# Editing a nanobody against a bacterial synthase, step by step

The surface this binder covers is a mixed one. Part of it is helical, with R60, Y61, E64 and A65 on one stretch and N100, K103, L104, E107, Q108 and R111 on another. Beside the helices lie a strand that includes A91 and loops that carry R69, Q74, F89 and E93. Charged and polar residues dominate, with greasy patches between them. The target is 6-carboxy-5,6,7,8-tetrahydropterin synthase from a Deltaproteobacteria bacterium, and the binder is a nanobody.

Structures and outcomes alike are computed, not measured, and real binding may differ.

Target sequence: MFRVTQELRLCYGHRLLGHPGKCARLHGHNARVFLVLRAASVDAKGMVIDFDVLEQRARRYLDEALDHRMLLQQGDPACAALAGIGETFVALEVPPTAENLAKLIFEQLLRAGLPLAEVRLEEQPGSTASYGSP

Starting binder sequence: QVQLQESGGGLVQPGGSLTLSCAASGYTFGIPLMGWFRQAPGKENEGVAAISITFGGTTYADSVKGRFTISRDNAKDTVYLRMNSLKPEDTAIYYCASKLRLIFPSNEYDYWGQGTQVTVSS

Structure prediction before any mutation:
Amino acid sequence: MFRVTQELRLCYGHRLLGHPGKCARLHGHNARVFLVLRAASVDAKGMVIDFDVLEQRARRYLDEALDHRMLLQQGDPACAALAGIGETFVALEVPPTAENLAKLIFEQLLRAGLPLAEVRLEEQPGSTASYGSP
Amino acid sequence: QVQLQESGGGLVQPGGSLTLSCAASGYTFGIPLMGWFRQAPGKENEGVAAISITFGGTTYADSVKGRFTISRDNAKDTVYLRMNSLKPEDTAIYYCASKLRLIFPSNEYDYWGQGTQVTVSS
């Protein structure tokens, strides 16, 4: 099986409501998103996918949906506070953990026609969560 | 072109059941949130049910809780509304809608289907 990986940067803020440690405070990450594809064969040009196409499509999604945004759980009091000062935010029904974000990114891009095997999200060096097809 | 196509409406007796479906196509990226709305004659449009496509969470209007079930088939880009114990008050045009980005505080849905009529009458 051929395997290709494309890295993209993602900047976001968040908190994990009810967390016993520092992650309960509003904070941010310069995260790395890894898009993994697998294929049994390559095309006539020897590629699984054109990396520029993969990066461009994924970059557009991340820019529109997540990048430079505050990612909060629905019902977090911070949602009302941000709205009150005229700011927007992303609200998820689940905690905005690296695991749930990896799943969201995977499913959004897969349904957009990118044949991903996996998304890995590294919030900080050494800490990576993954979601993908079996 | 983004399209939402509803089906499954019709005439049913009180106490009966119907299942509506909504097929989505033409999106650039996946749709994280889809919902059903309805508009009865002379009434304002009201939300009926919504589902998170990624995480599966559901919400319902109080008037339909316990009778209606929203579900999804992600492989077919389709959501369903199973309606049981139908009442004359459920008579309305039912619309499928999608919200493309989970950006708030706006609760506006971005794309809407053409609607399917549900009539509950003897």

Residues are numbered sequentially along each chain, not by an antibody scheme.

In the starting design, the binder's first loop (CDR1) places F29 against the target's R60, Y61, L109 and A112, while the backbone of G30 hydrogen-bonds with Q108. In the second loop (CDR2), S52 and G57 both reach E93, T54 meets K103 and L104, and F55 covers E93, V94, N100 and K103. In the third loop (CDR3), R101 pairs with E64, and L102 and F104 make backbone hydrogen bonds with A91 and F89. Each step below edits the working design, meaning the best one so far.

## 1. S52Y and G57R

Swapped together into the working design, the S52Y and G57R edits are predicted to boost binding to the target. Both sit in CDR2. Before, S52 hydrogen-bonds to the target's E93, and G57 reaches the same residue through its backbone. Afterwards, Y52 hydrogen-bonds to Q74 and lies against both Q74 and E93, while R57 rests on E93. Nearby, T54 gains contact with E107, and P32 loses its contact with Q108. A likely reason is that two small residues give way to larger ones that cover more of this polar patch, though the edits' shares cannot be separated. Both are carried forward.

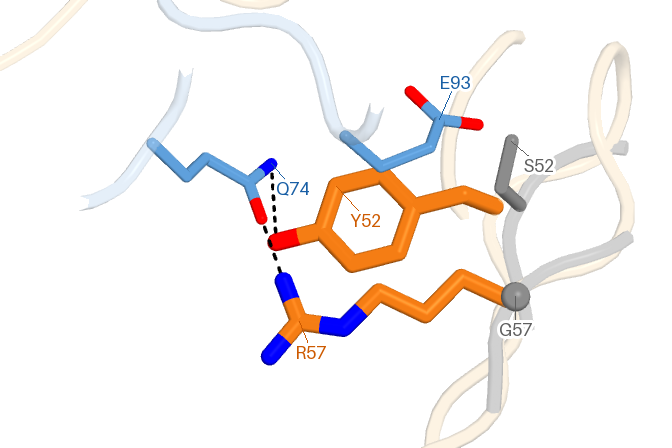
Close-up of S52Y and G57R with the target's Q74 and E93; the old side chains are gray, the new ones orange and the target's residues blue. Each close-up shows one of several predicted models, with close polar atoms joined by dashes; the text goes by what most predictions agree on, which may be fewer bonds.

## 2. F29Y and T54V

It is through F29Y in CDR1 and T54V in CDR2 that the binder is modified here, and its predicted affinity for the target rises. F29 lies against the target's R60, Y61, L109 and A112. Y29 keeps only Y61 from that set, but adds contact with E64 and a hydrogen bond to it. At position 54, threonine's hydrogen bond to Q108 is replaced by valine's direct contact with Q108, alongside K103, L104 and E107. G30 gains a backbone hydrogen bond to Q108, while R101 loses its salt bridge with E64. Tyrosine probably helps by keeping an aromatic ring and adding a polar group near an acidic residue, but the pair is not tested apart. Both edits join the working design.

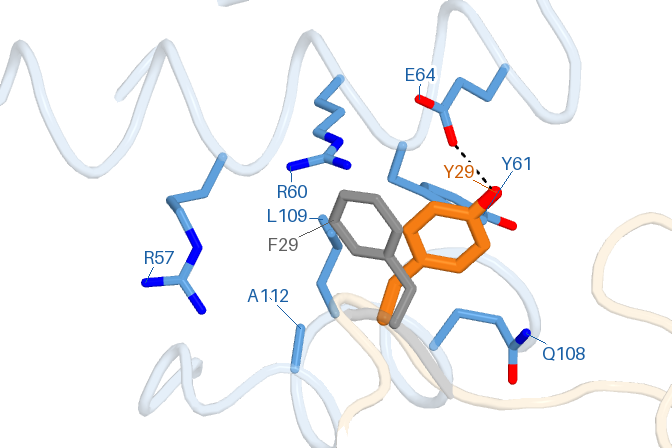
Close-up of F29Y with the target's Y61, E64 and neighboring residues.

## 3. Y29L and V54Q

In the variant with Y29L and V54Q, the predicted bond with the target is far weaker than in the working design. L29 still touches the target's Y61 but loses E64 altogether. Q54 is busy by comparison: it hydrogen-bonds to E107, to Q108 and to the backbone of K103, and it stays against L104 and E107. Elsewhere, G30 loses its backbone hydrogen bonds with Q108, and F55 no longer touches N100. R57 gains a backbone hydrogen bond to E93. One plausible cause is that leucine has neither a ring nor a polar group to offer E64. The new bonds at position 54 evidently do not make up the loss, and the working design stays as it was.

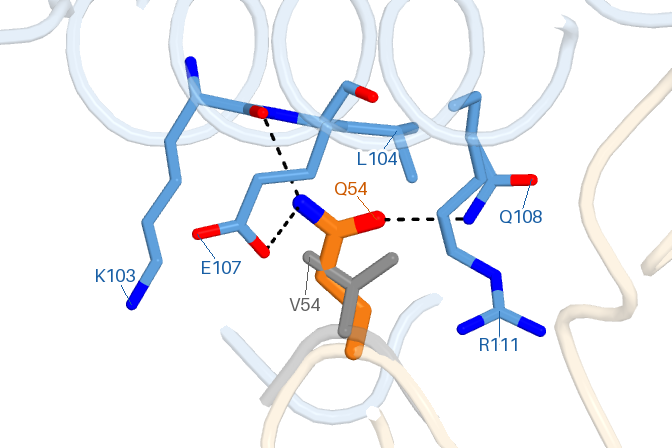
Close-up of V54Q with the target's K103, L104, E107, Q108 and R111.

## 4. Y29R

The Y29R variant's predicted binding to the target falls far below that of the working design. This single edit replaces the CDR1 tyrosine that contacts Y61 and E64 with a long, positively charged side chain. On paper, arginine could pair with the acidic E64. However, the model does not settle on a reliable placement for this variant, so there are no new contacts to read and the contacts cannot explain the loss. What can be said is that an opposite charge nearby is not enough to make arginine a good substitute here. Y29 remains.

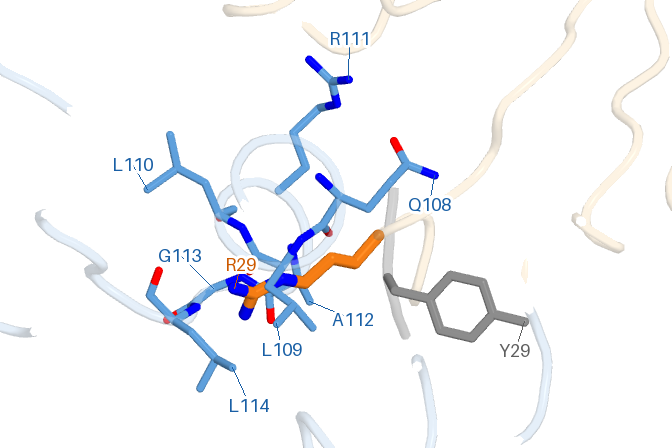
Close-up of Y29R, laid onto the earlier design's pose, with the target's Q108 to L114.

## 5. V54I

Swapped into the working design, the V54I edit is predicted to impair binding to the target. The change in CDR2 is small, since isoleucine is only slightly larger than valine and just as greasy. I54 still lies against the target's K103, L104 and E107, but loses Q108. The effects reach CDR1, where Y29 gives up E64 and turns to L109, A112 and the backbone of the target's own R57. I103 also loses contact with T88. The extra bulk may fit less comfortably against the helix. V54 is kept.

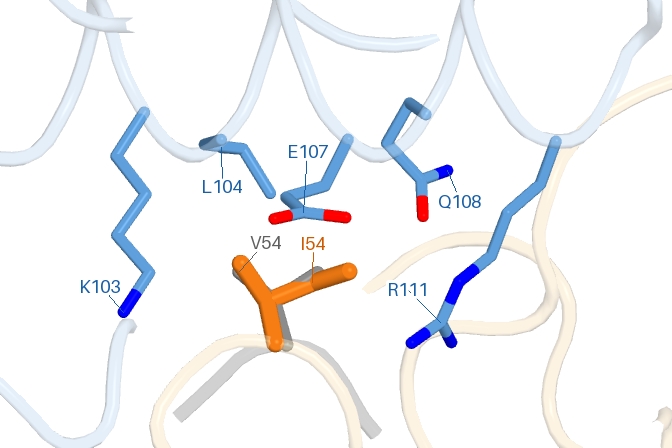
Close-up of V54I with the target's K103, L104, E107, Q108 and R111.

## 6. P32A and Y52S

It is through P32A in CDR1 and Y52S in CDR2 that the binder is modified, and its predicted affinity for the target falls sharply. Position 32 makes only marginal contact with the target's Q108, before and after. Position 52 changes more: the tyrosine's hydrogen bond to Q74 and its cover over Q74 and E93 give way to a single hydrogen bond from serine to E93. Y29 also leaves E64 for A112, and G30 loses one of its backbone hydrogen bonds with Q108. In return, R101 regains a salt bridge with E64, and the backbone of I31 bonds to Q108. Serine is probably too small to cover what tyrosine covers, although the two edits are not separated. Neither is kept.

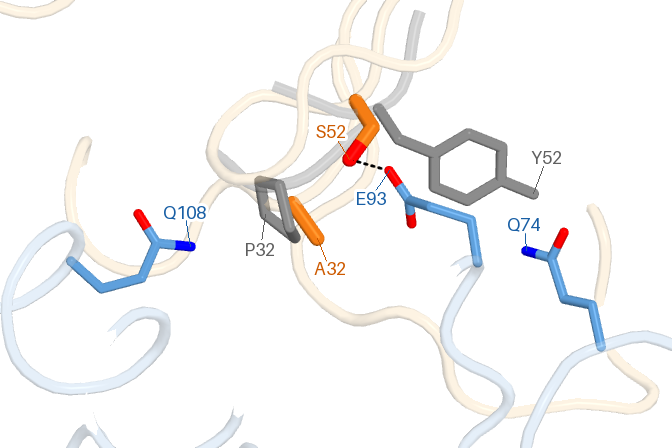
Close-up of Y52S and P32A with the target's Q74, E93 and Q108.

## 7. R57Y

In the R57Y variant, the predicted bond with the target is weaker than in the working design. In CDR2, R57 hydrogen-bonds to the target's Q74 and rests on E93. Y57 keeps the contact with E93 but loses the bond to Q74, while P32 moves into contact with Q108. With only one edit made, the loss belongs to this position. Tyrosine lacks arginine's positive charge, which suits the acidic E93, and that is a reasonable explanation. R57 stays.

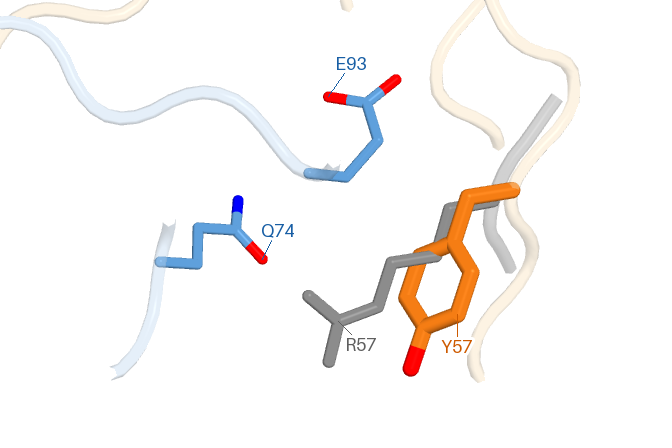
Close-up of R57Y with the target's Q74 and E93.

## 8. F55D and R57E

The variant with F55D and R57E is predicted to bind the target far less well than the working design. Both edits put acidic side chains into CDR2. F55 had covered the target's E93, V94, N100, K103 and L104, and R57 had touched E93 and bonded to Q74. The model gives no dependable placement for the variant, so its contacts cannot be compared. Still, two negative charges brought close to the negative E93 would be expected to repel it. Which edit costs more is unknown, and both are dropped.

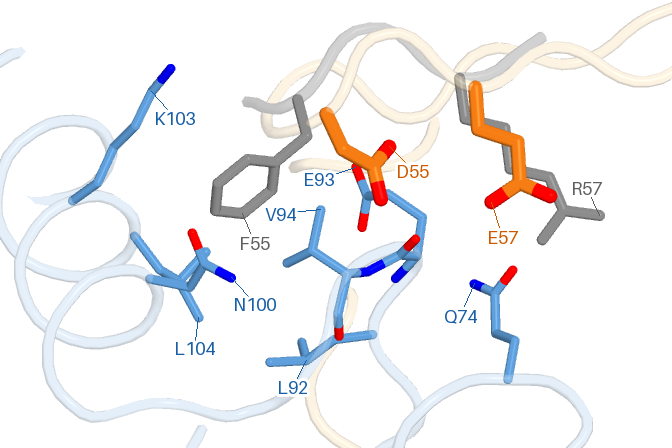
Close-up of F55D and R57E, laid onto the earlier design's pose, with the target's Q74, E93, K103 and neighboring residues.

## 9. Y52R and F104V

Swapped together into the working design, Y52R in CDR2 and F104V in CDR3 are predicted to impair binding to the target severely. R52 forms a salt bridge with E93 and a hydrogen bond to the backbone of A91, but loses Q74. V104 keeps its backbone hydrogen bond with F89 and its contact with that residue, but no longer reaches A91. P105 loses A83, and the binder's framework residue R72 comes close to the target's R111, which carries the same charge. Valine's smaller, non-aromatic side chain may leave the strand less well covered. Whatever the balance between the two edits, the new salt bridge does not rescue the variant, and the working design is unchanged.

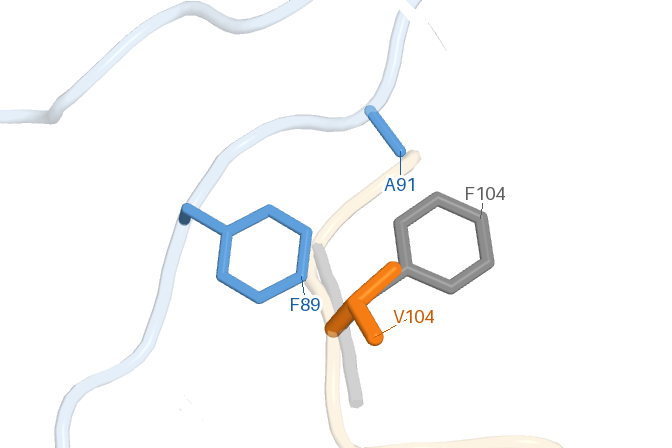
Close-up of F104V with the target's F89 and A91.

## 10. G30I and Y52F

It is through G30I in CDR1 and Y52F in CDR2 that the binder is modified, and its predicted affinity for the target falls. I30 gains contact with the target's E107, Q108 and R111 but keeps only one of glycine's two backbone hydrogen bonds with Q108. F52 still lies against Q74 and E93, without the hydrogen bond to Q74. Y29 shifts from E64 to A112 and the backbone of the target's R57, and V54 loses K103. Phenylalanine has no hydroxyl to bond with Q74, which may be part of the cost, but G30I could contribute just as well. Neither edit is carried forward.

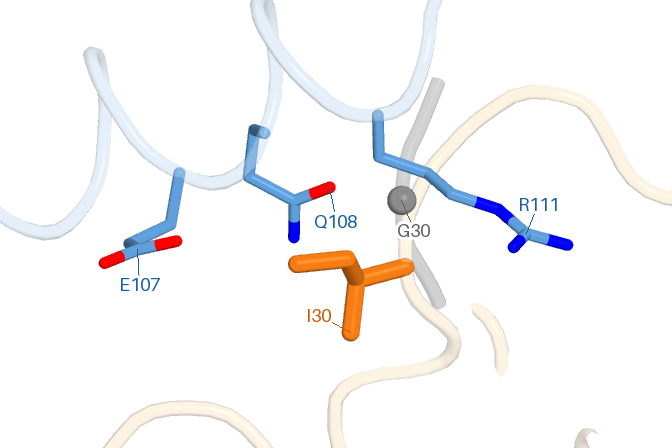
Close-up of G30I with the target's E107, Q108 and R111.

## 11. R57S and F104Y

In the variant with R57S and F104Y, the predicted bond with the target is about as strong as in the working design. S57 loses arginine's hydrogen bond to the target's Q74 but bonds to E93 through both side chain and backbone, and G56 adds another backbone bond to E93. Y52, meanwhile, stops touching Q74. In CDR3, Y104 shows the same contacts as F104: a backbone hydrogen bond with F89, and cover over F89 and A91. The contacts do not reveal whether both edits are neutral or whether one offsets the other. With no predicted gain, the working design keeps R57 and F104.

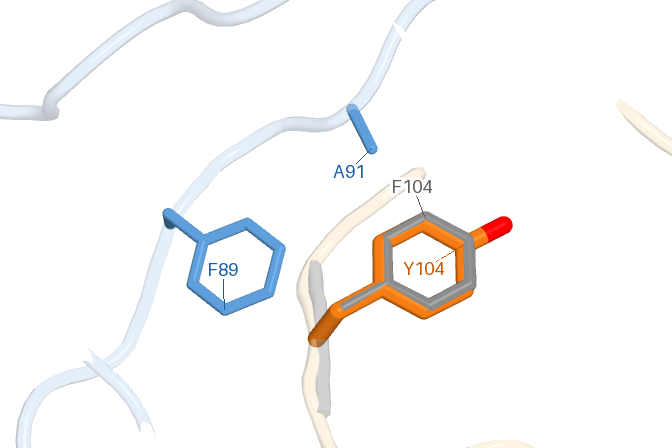
Close-up of F104Y with the target's F89 and A91.

## 12. T28M and I31T

The variant with T28M and I31T is predicted to parallel the working design in binding to the target. Both positions are in CDR1. Residue 28 rests on the target's R60 as either threonine or methionine. Residue 31 makes only marginal contact with Q108 as isoleucine, and with Q108 and R111 as threonine. P32 gains contact with Q108, and R101 regains its salt bridge with E64, yet no overall gain is predicted. Since neither position's own contacts change much, a flat result is unsurprising. The edits are not adopted.

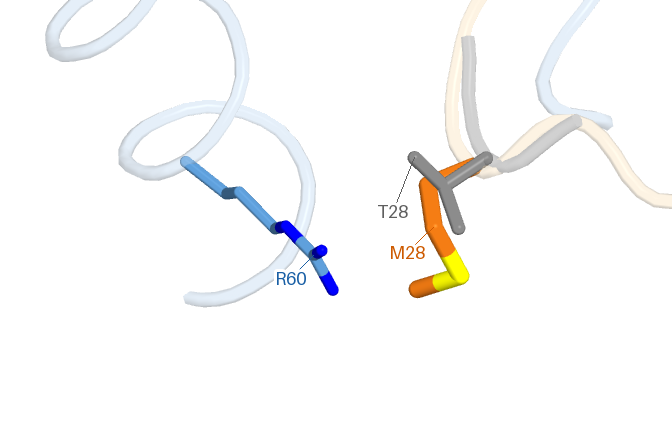
Close-up of T28M with the target's R60.

## 13. G30S and V54F

Swapped together into the working design, G30S in CDR1 and V54F in CDR2 are predicted to impair binding to the target severely. S30 touches R111 but keeps only one of the two backbone hydrogen bonds with Q108. F54 gives up E107 and Q108, lying instead against E93, V94, K103 and L104. F55 loses N100, and Y29 trades E64 for A112 and the backbone of Y61. Phenylalanine is much bulkier than valine, and may crowd a spot that suits a compact side chain. The edits are not separated, and both are set aside.

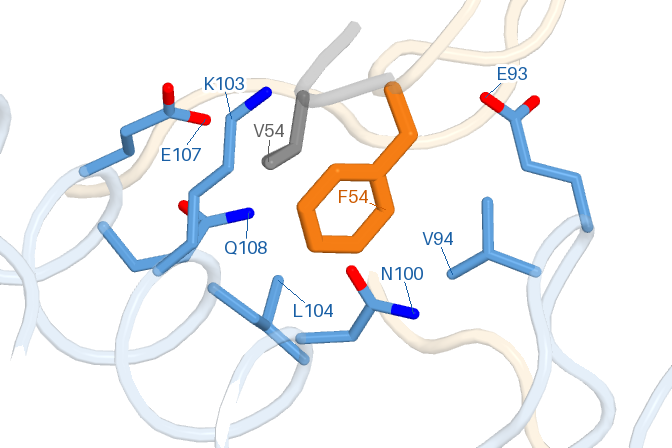
Close-up of V54F with the target's E93, K103, L104, Q108 and neighboring residues.

## 14. F104Y

It is through F104Y alone that the binder is modified, and its predicted affinity for the target rises. Y104 in CDR3 keeps everything F104 had: the backbone hydrogen bond with the target's F89 and the contact with F89 and A91. The listed contacts are identical, so they do not explain the gain. The edit adds a polar hydroxyl to the ring, but no new bond to the target is seen. The result also casts light on step 11, where the same edit came with R57S and nothing was gained: losing R57 probably carried a cost. Y104 enters the working design.

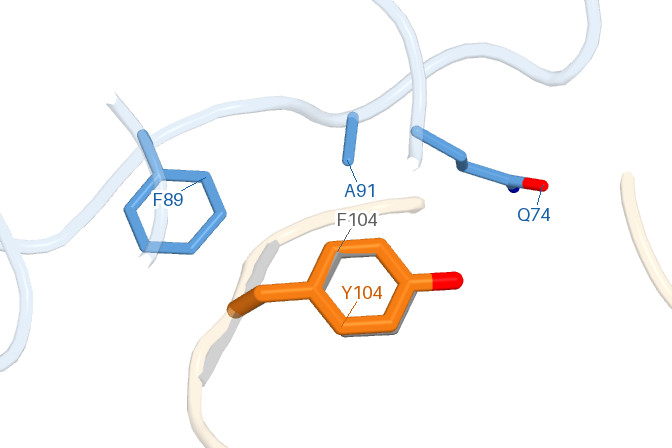
Close-up of F104Y with the target's Q74, F89 and A91.

## 15. Y29N and I103Y

In the variant with Y29N and I103Y, the predicted bond with the target is far weaker than in the working design. N29 in CDR1 still touches the target's Y61 and hydrogen-bonds to E64. Y103 in CDR3 keeps R69 and adds V90, while I53 and N74 gain contact with R111. Against that, G30 loses a backbone hydrogen bond to Q108, Y52 loses contact with Q74, and R101 loses E64. Asparagine lacks tyrosine's aromatic ring, a likely weakness, though I103Y may share the blame. The working design stands.

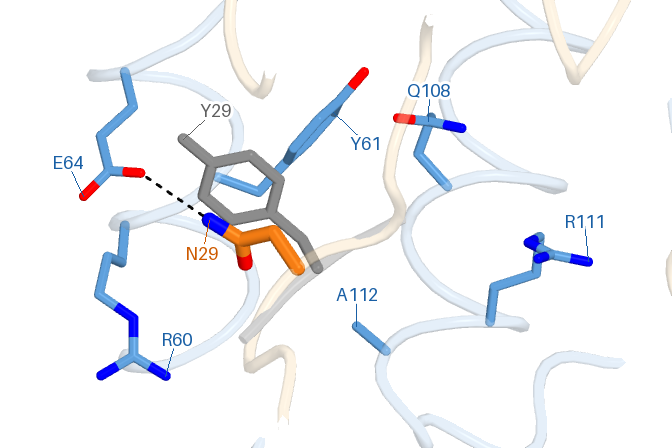
Close-up of Y29N with the target's Y61, E64 and neighboring residues.

## The final design

The best design is the one reached at step 14. It carries F29Y, S52Y, T54V, G57R and F104Y, and is predicted to bind far more strongly than the starting binder.

Final binder sequence: QVQLQESGGGLVQPGGSLTLSCAASGYTYGIPLMGWFRQAPGKENEGVAAIYIVFGRTTYADSVKGRFTISRDNAKDTVYLRMNSLKPEDTAIYYCASKLRLIYPSNEYDYWGQGTQVTVSS

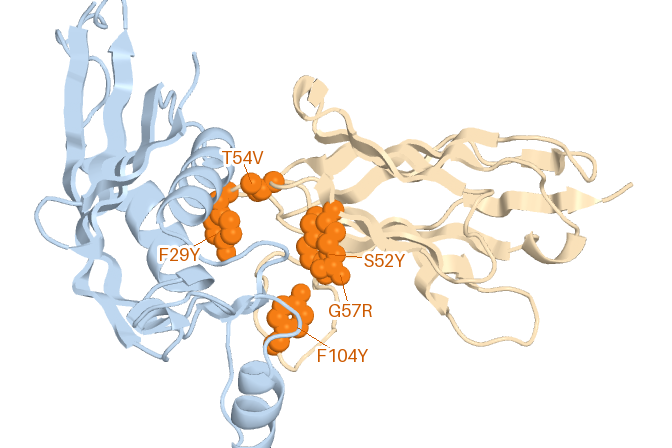
The whole final complex, with the target pale blue, the binder pale orange and the side chains that differ from the start shown as orange spheres.

## What this target wants from a binder

The predictions favor an aromatic side chain with a polar tip at position 29, where tyrosine meets the target's Y61 and E64. Arginine fails there on its own, and leucine and asparagine fail in company with other edits. Position 52 also appears to want tyrosine, to cover Q74 and E93 and bond to Q74. Serine, arginine and phenylalanine all fare worse, though always alongside a second edit.

Position 54 favors a compact, greasy side chain against the helix from K103 to Q108. Isoleucine alone is already a step down, and the variants with glutamine or phenylalanine do much worse. Position 57 favors arginine beside E93 and Q74: tyrosine is weaker, and serine is probably a compromise. Position 104 favors tyrosine over phenylalanine, for reasons the contacts do not show.

Some advice is less certain. Keeping F55, and keeping acidic residues away from E93, looks prudent, but rests on one double edit. Glycine at position 30 seems worth preserving for its backbone bonds with Q108, since both variants that replace it lose ground, again with partners. Positions 28 and 31 tolerate change, at least together.

The broader lesson is to avoid judging an edit by the bonds it adds. Several variants gain a hydrogen bond or salt bridge and are still predicted to bind less well, often as contacts elsewhere slip away.